Designing a minibinder for the ribonuclease VapC

The target is VapC, a ribonuclease from Betaproteobacteria. The site of interest is mostly helical, with a hydrophobic patch bordered by acidic residues and arginines.

Target sequence: MSAKPPLVIDCSAAIPWFLDDEANAWSESLLDALPRYSLHVPALWHLEFANVLLTAQRRKRVAAKDAKGLLARASRLPLVTDGRVVPLVEIAELAESHGITTYDAAYLELAIRLKCPLATQDKALAKAAKRLGFLYA

Starting minibinder, 68 residues: MEVPDEVFDAIIRKAKLKSERRQAILILLAARNGRKLTEDNARTLLRVLAANGLSQYFEDVIRAYEGQ

Predicted complex (target, then binder):
Amino acid sequence: MSAKPPLVIDCSAAIPWFLDDEANAWSESLLDALPRYSLHVPALWHLEFANVLLTAQRRKRVAAKDAKGLLARASRLPLVTDGRVVPLVEIAELAESHGITTYDAAYLELAIRLKCPLATQDKALAKAAKRLGFLYA
Amino acid sequence: MEVPDEVFDAIIRKAKLKSERRQAILILLAARNGRKLTEDNARTLLRVLAANGLSQYFEDVIRAYEGQ
Repeated sequence: MSAKPPLVIDCSAAIPWFLDDEANAWSESLLDALPRYSLHVPALWHLEFANVLLTAQRRKRVAAKDAKGLLARASRLPLVTDGRVVPLVEIAELAESHGITTYDAAYLELAIRLKCPLATQDKALAKAAKRLGFLYA
Repeated sequence: MEVPDEVFDAIIRKAKLKSERRQAILILLAARNGRKLTEDNARTLLRVLAANGLSQYFEDVIRAYEGQ
């Protein structure tokens, strides 16, 4: 059965869909395109997303009441969470060779393994993905 | 019993208020991928459709919600 093509997203791609003050033309265009893709994330995405919202709440950018609603809405995203534990040496070498964090390398590794684009607004990760030909336009 | 793709396409093409547009797209995306519409989600879809002159799709949303 033919499935929708995969697309890897990070938190910088998704957060703007839920926080009005971070929305921009790129994030709106990506949102419009989502129906065409199967959305894939490494497991750490969930920790990073929750941490962004918790930080925003602690800095009073988002009221605690509103943060709970945002999490509930974000939990409905149809994500395929990847379950592979990337070997320690592999993730460290990928991060070092591209000048990115090991957390960013988890996203890059997934896009490489799935042979699919990576959607991100993180400049270092985008540069790495572009060098390898995986950057979502 | 599902919300038809035509509703999705209409919202993408015609809804103008960006925050409500985003909400509607995310609700429809979840529904197309097996998540049930909540009452709050159905009300949000109806509100967005009304605000953008898309009332012809009200029954599609109501049927999808009630048919779950």

The binder's second helix supplies most of the starting interface. Its Ile25, Leu26 and Leu29 cover the target's Trp17, Phe18, Leu31, Leu34 and Pro78, while its Arg21 and Arg22 meet the target's Asp20, Glu28 and Asp32. Helix 1 and the loop after helix 2 add further contacts.

All structures and outcomes here come from computational prediction, and no binding has been measured. Each mutant is made from the best design so far and compared with it.

1. The mutation p.Asn41Gln lengthens a residue in binder helix 3 that only grazes the target's Arg76. Predicted affinity is essentially unchanged, and Asn41 stays. Glutamine grazes Arg76 too, so exchanging one neutral amide for another seems to matter little, despite some shuffling of contacts elsewhere.

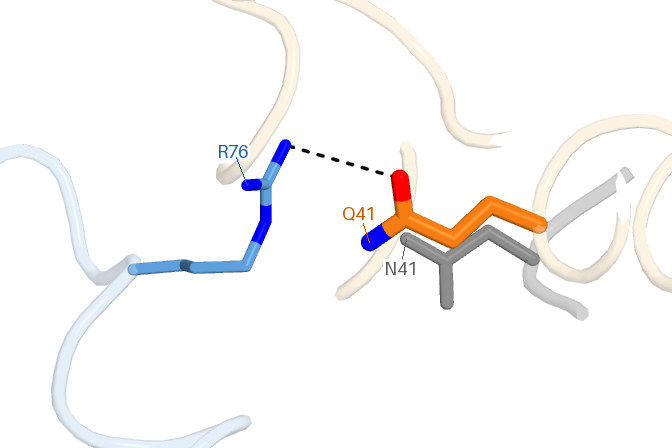
The p.Asn41Gln site, with the old side chain in gray, the new one in orange and the target's Arg76 in blue. Dashes in these pictures mark polar contacts in a single prediction; the text follows the consensus of the predictions, so the two can differ.

2. In p.Lys18Pro/p.Thr44Ile, the mutations lie in binder helices 2 and 3, where neither old residue keeps a lasting contact with the target. Predicted affinity rises, and both are carried forward. The new residues make no lasting contact either, so the interface does not explain the gain. An effect on the binder's own fold is possible, from either mutation or both.

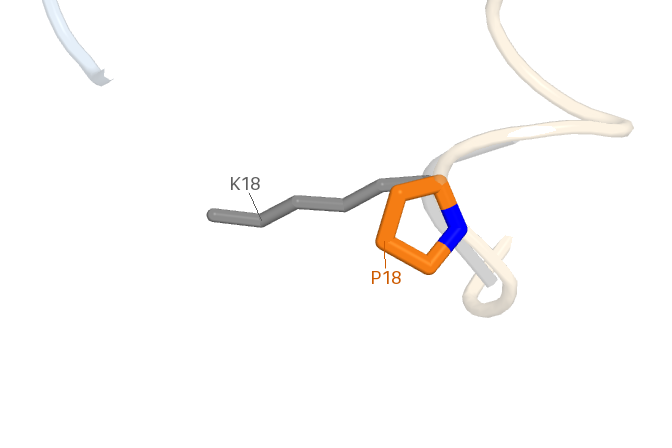
The p.Lys18Pro site, with no target residue near enough to draw.

3. The mutant p.Ile12Asp/p.Ala30Gln replaces an isoleucine in helix 1 that rests against the target's Asp32 and an alanine in helix 2 that lies against its Arg76. Predicted affinity falls sharply, and the pair is dropped. No reliable bound arrangement emerges. The new aspartate may repel Asp32, or the glutamine may crowd Arg76, but these effects cannot be separated.

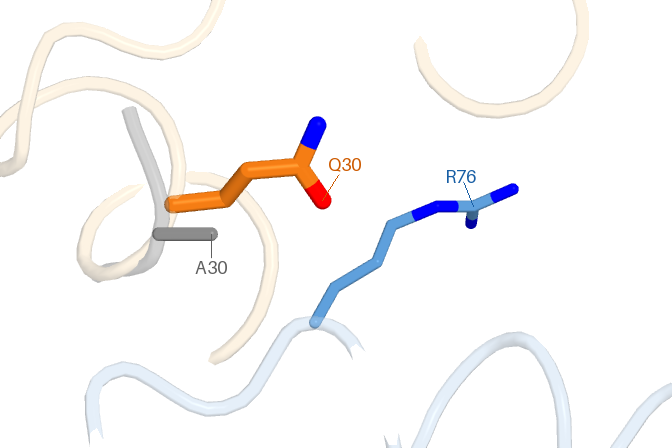
The p.Ala30Gln mutation beside the target's Arg76.

4. Both mutations in p.Ile25Leu/p.Arg32Gln sit in helix 2, where Ile25 touches the target's Leu31 and Arg32 just brushes its Pro35. A large rise in predicted affinity makes this the best design so far. Leu25 still contacts Leu31, while Gln32 has no stable partner on the target. The binder's Phe8 gains contact with target Asp32, and its Gln23 eases off target Arg73. Leucine generally suits a helix better than isoleucine, and removing a positive charge near the target's Lys4 could also help, so neither can take sole credit.

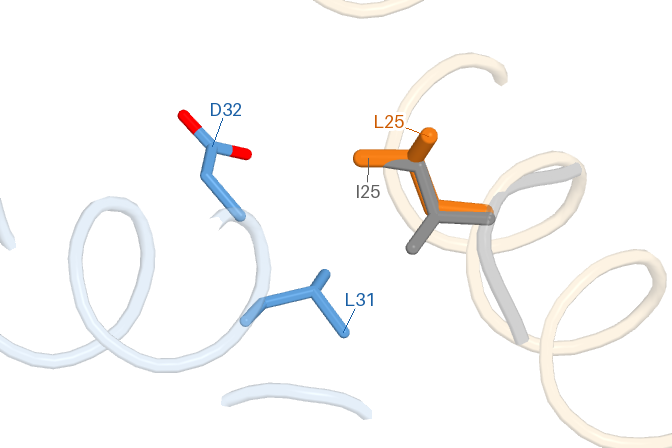
The p.Ile25Leu mutation with the target's Leu31 and Asp32.

5. With p.Arg21His, histidine replaces a helix 2 arginine that forms salt bridges to the target's Glu28 and Asp32. Predicted affinity falls steeply, so Arg21 stays. The mutant cannot be placed on the target with confidence. Histidine is shorter and mostly uncharged at neutral pH, which probably leaves it unable to hold the two carboxylates.

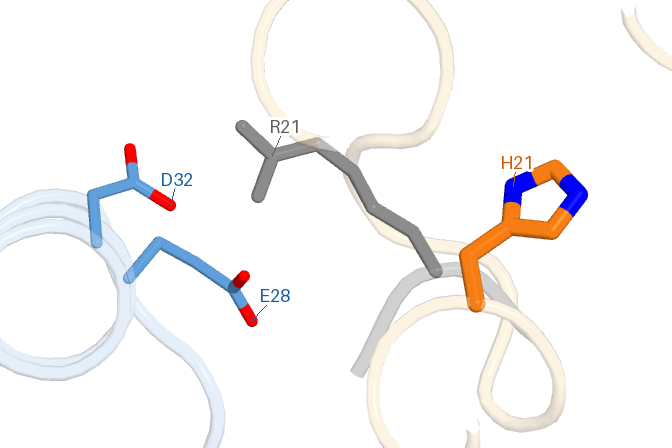
The p.Arg21His mutation with the target's Glu28 and Asp32.

6. The pair p.Arg22Pro/p.Arg35Ala changes two binder arginines. Arg22, in helix 2, lies against the target's Trp17, Glu28 and Leu31 and forms salt bridges with Asp20 and Glu28. Arg35, in the loop, hydrogen bonds to the backbone of target Leu77. The result is a large fall in predicted affinity, and neither is kept. Pro22 retains only the Leu31 contact, and Ala35 hardly reaches target Arg76. Lost salt bridges, a helix strained by proline and the altered loop could all contribute.

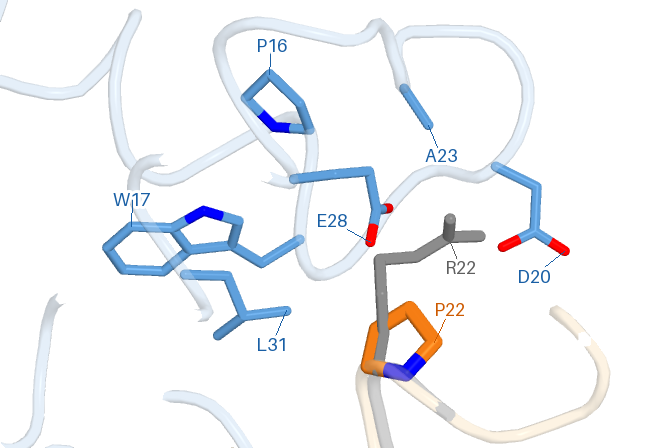
The p.Arg22Pro mutation among target residues including Trp17, Asp20, Glu28 and Leu31.

7. On its own, p.Arg35Asp reverses the charge of the loop residue that bonds to the backbone of target Leu77. Predicted affinity falls, and Arg35 remains. Asp35 makes a salt bridge with target Arg76, but the Leu77 bond disappears, as does the backbone hydrogen bond from binder Lys36 to Arg76. The new charge pair apparently does not make up for disturbing how the loop sits.

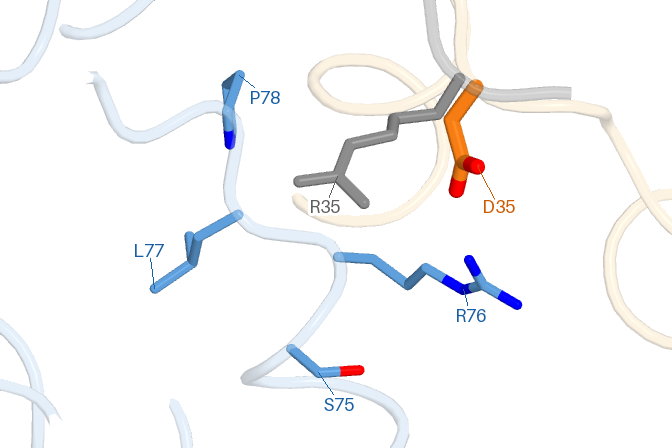
The p.Arg35Asp mutation with the target's Ser75, Arg76, Leu77 and Pro78.

8. The mutation p.Arg21Thr puts a small polar residue in place of the arginine that bridges the target's Glu28 and Asp32. Predicted affinity falls a long way, and the mutant is set aside. There is no dependable model of the complex. As with histidine, the likely problem is too little reach and no positive charge to offer the acidic pair.

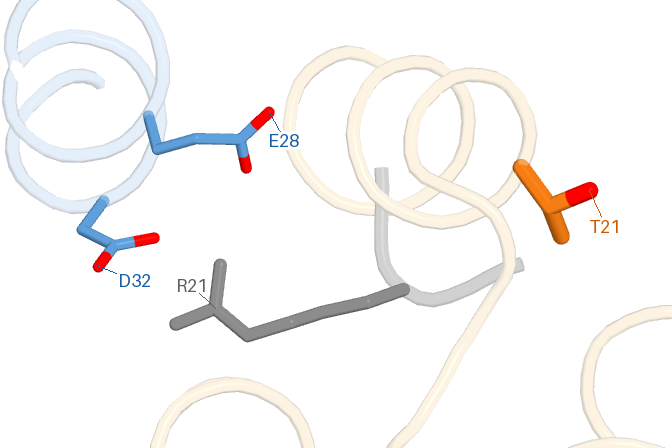
The p.Arg21Thr mutant overlaid on the earlier design's pose, with the target's Glu28 and Asp32.

9. In p.Arg22Asn/p.Asn41Asp, one mutation replaces the arginine spanning the target's Trp17, Asp20, Glu28 and Leu31, and the other the asparagine that skims its Arg76. This mutant's predicted affinity falls, and it is not carried forward. Asn22 touches only Leu31, Asp41 forms a salt bridge with Arg76, and binder Arg35 loses its bond to target Leu77. The losses at position 22 plausibly outweigh the new bridge.

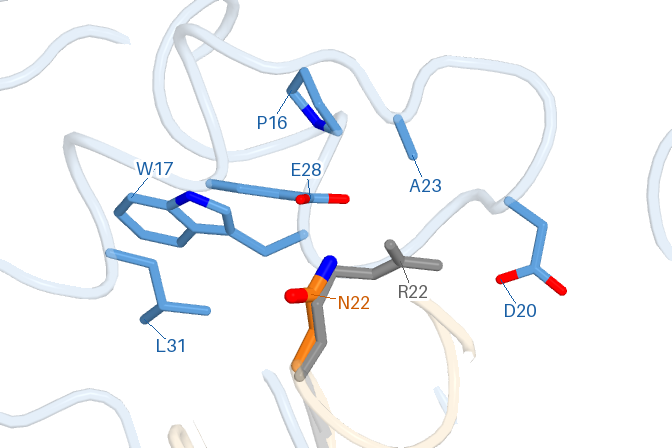
The p.Arg22Asn mutation among target residues including Trp17, Asp20, Glu28 and Leu31.

10. The mutant p.Phe8Trp/p.Leu26Ile alters two hydrophobic residues. Phe8, in helix 1, leans on the target's Asp32 and Pro35, and Leu26, in helix 2, nestles against its Trp17, Phe18 and Leu31. Predicted affinity falls, so both old residues stay. Trp8 keeps the same partners, but Ile26 touches target Phe18 and Leu77, giving up Trp17 and Leu31, and binder Arg35 loses its Leu77 bond. Isoleucine's branch near the backbone may fit this patch poorly, though tryptophan could share the blame.

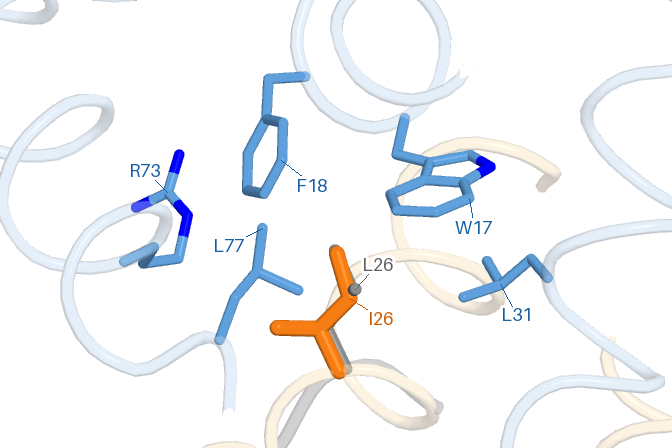
The p.Leu26Ile mutation with the target's Trp17, Phe18, Leu31, Arg73 and Leu77.

11. With p.Phe8Met/p.Gln23Asp, a flexible chain replaces the ring on the target's Asp32 and Pro35, and an acid replaces a helix 2 glutamine in faint contact with its Arg73. A fall in predicted affinity rules the pair out. Asp23 gains a salt bridge to Arg73, while Met8 keeps only Pro35. Binder Arg35 shifts its bond to target Ser75 and comes near the like charge of Arg76. Thinner packing or that repulsion may outweigh the added bridge.

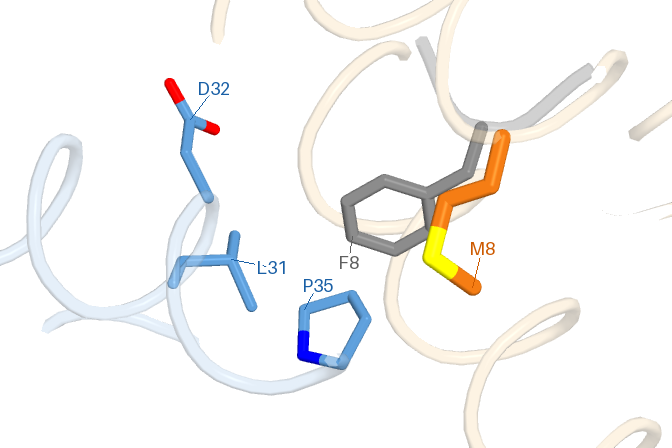
The p.Phe8Met mutation with the target's Leu31, Asp32 and Pro35.

12. The pair p.Phe8Trp/p.Leu25Asn enlarges the ring on the target's Asp32 and Pro35 and makes the residue against its Leu31 polar. Predicted affinity falls heavily, and both are discarded. Asn25 still touches Leu31 and adds a hydrogen bond to Asp32, but Trp8 has no lasting target contact and binder Ile12 leaves Asp32. Since Trp8 keeps its contacts in mutant 10, the polar residue or the combination may be what loosens helix 1.

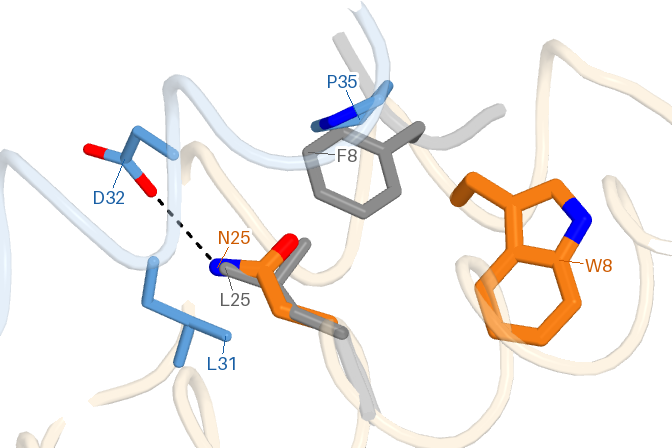
The p.Phe8Trp/p.Leu25Asn mutations with the target's Leu31, Asp32 and Pro35.

13. In p.Leu26Phe/p.Arg35Leu, a ring replaces the leucine on the target's Trp17, Phe18 and Leu31, and leucine replaces the arginine bonded to its Leu77 backbone. Predicted affinity falls far below that of the best design so far, which stands. The binder's placement is too uncertain to read contacts from. Phenylalanine may be too bulky here, and leucine cannot supply the loop's polar interactions, so either could be responsible.

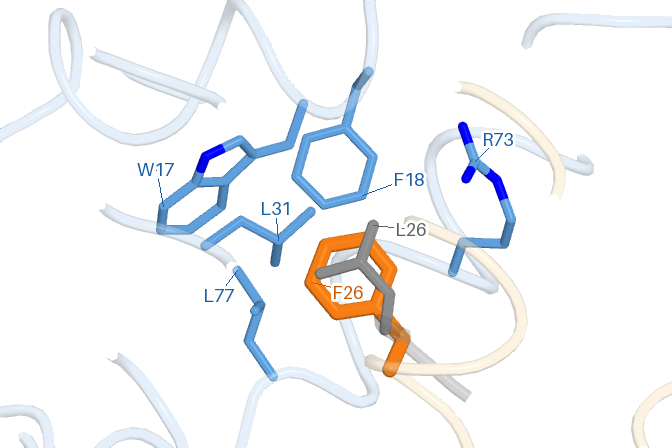
The p.Leu26Phe mutation with the target's Trp17, Phe18, Leu31, Arg73 and Leu77.

14. The mutation p.Phe8Tyr adds a hydroxyl to the helix 1 ring resting on the target's Asp32 and Pro35. Predicted affinity rises, and Tyr8 joins the best design so far. It keeps both contacts and hydrogen bonds to the backbone of target Leu31, while binder Arg35 moves its bond from target Leu77 to Ser75. The likely advantage is an extra polar anchor at no cost in ring packing.

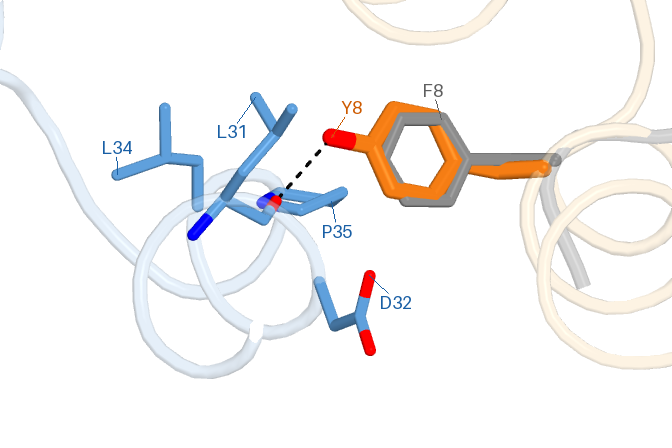
The p.Phe8Tyr mutation with the target's Leu31, Asp32, Leu34 and Pro35.

15. Two tyrosines enter in p.Arg22Tyr/p.Asn41Tyr, replacing the arginine that engages the target's Trp17, Asp20, Glu28 and Leu31 and the asparagine at the edge of its Arg76. Predicted affinity falls sharply, and neither is retained. No trustworthy binding position results. Losing the salt bridges at position 22 would fit the earlier mutants there, although bulk at position 41 may also hurt.

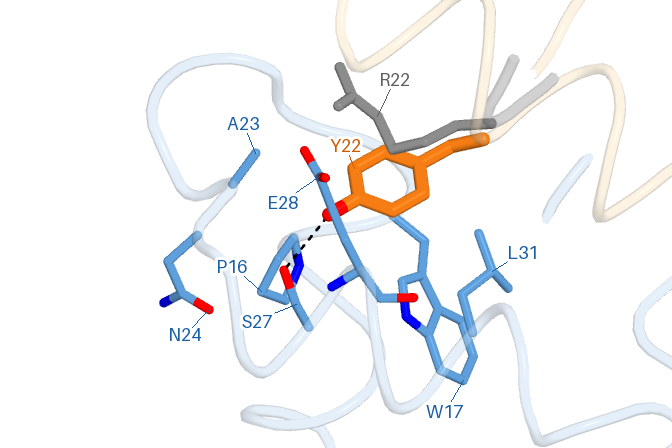
The p.Arg22Tyr mutation among target residues including Trp17, Glu28 and Leu31.

16. The mutant p.Asn41Asp/p.Glu59Asp changes the asparagine that grazes target Arg76 and a helix 4 glutamate with no regular target contact. Predicted affinity holds about level, and the best design so far is unchanged. Asp41 again bridges to Arg76 and Asp59 stays out of contact, but binder Arg35 loses its hold on target Ser75 and Arg76. Gain and loss may cancel. This also points to position 22 as the likelier cause of the fall in mutant 9.

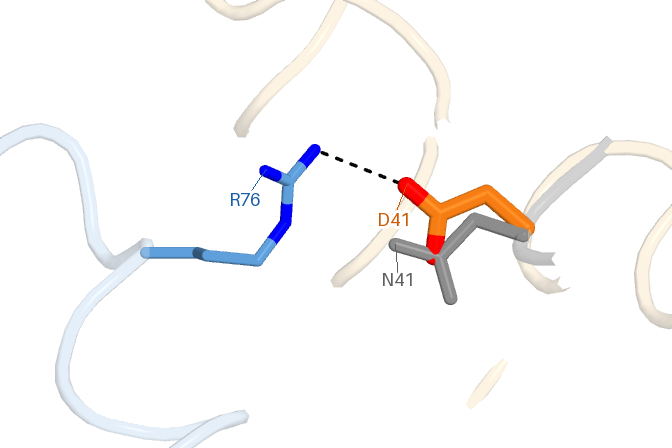
The p.Asn41Asp mutation beside the target's Arg76.

The best design overall is mutant 14, which carries p.Phe8Tyr/p.Lys18Pro/p.Ile25Leu/p.Arg32Gln/p.Thr44Ile. Its predicted affinity is far above that of the starting design, and its interface is modelled with confidence.

Final sequence: MEVPDEVYDAIIRKAKLPSERRQALLILLAAQNGRKLTEDNARILLRVLAANGLSQYFEDVIRAYEGQ

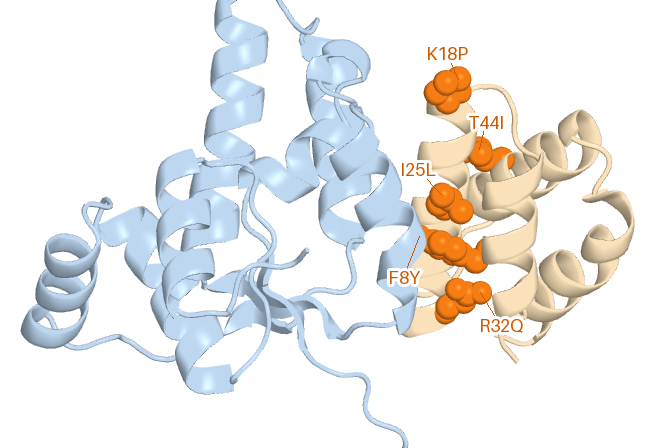
The whole final complex, with the target in pale blue, the binder in pale orange and the side chains that differ from the start as orange spheres.

For this target, the predictions favor a helix that combines long, positively charged side chains with well-fitted hydrophobic ones. Binder Arg21 pairs with the target's Glu28 and Asp32, and both single replacements are very costly. Binder Arg22 bridges the target's Asp20 and Glu28 while lying against Trp17 and Leu31. Every mutant lacking it fares worse, though each carries a second mutation. Leucines at binder positions 25, 26 and 29 cover the hydrophobic patch, with position 29 untested.

Around that core, the predictions favor tyrosine at binder position 8, where it both packs and reaches the target's backbone. The best design also keeps hydrophobic Ile12, small Ala30, Asn33 against the target's Lys4 and Pro78, and a loop in which Arg35 and Lys36 hold the target's Ser75 and Arg76.

The changes to avoid are shorter or neutral residues at binder positions 21 and 22 and an acid at 35. Paired mutations also cast doubt on a polar residue at 25 and a reshaped or larger one at 26. Adding acids opposite the target's Arg73 or Arg76 creates salt bridges, yet none of those mutants gains predicted affinity, so a new contact needs to be weighed against the ones lost along with it.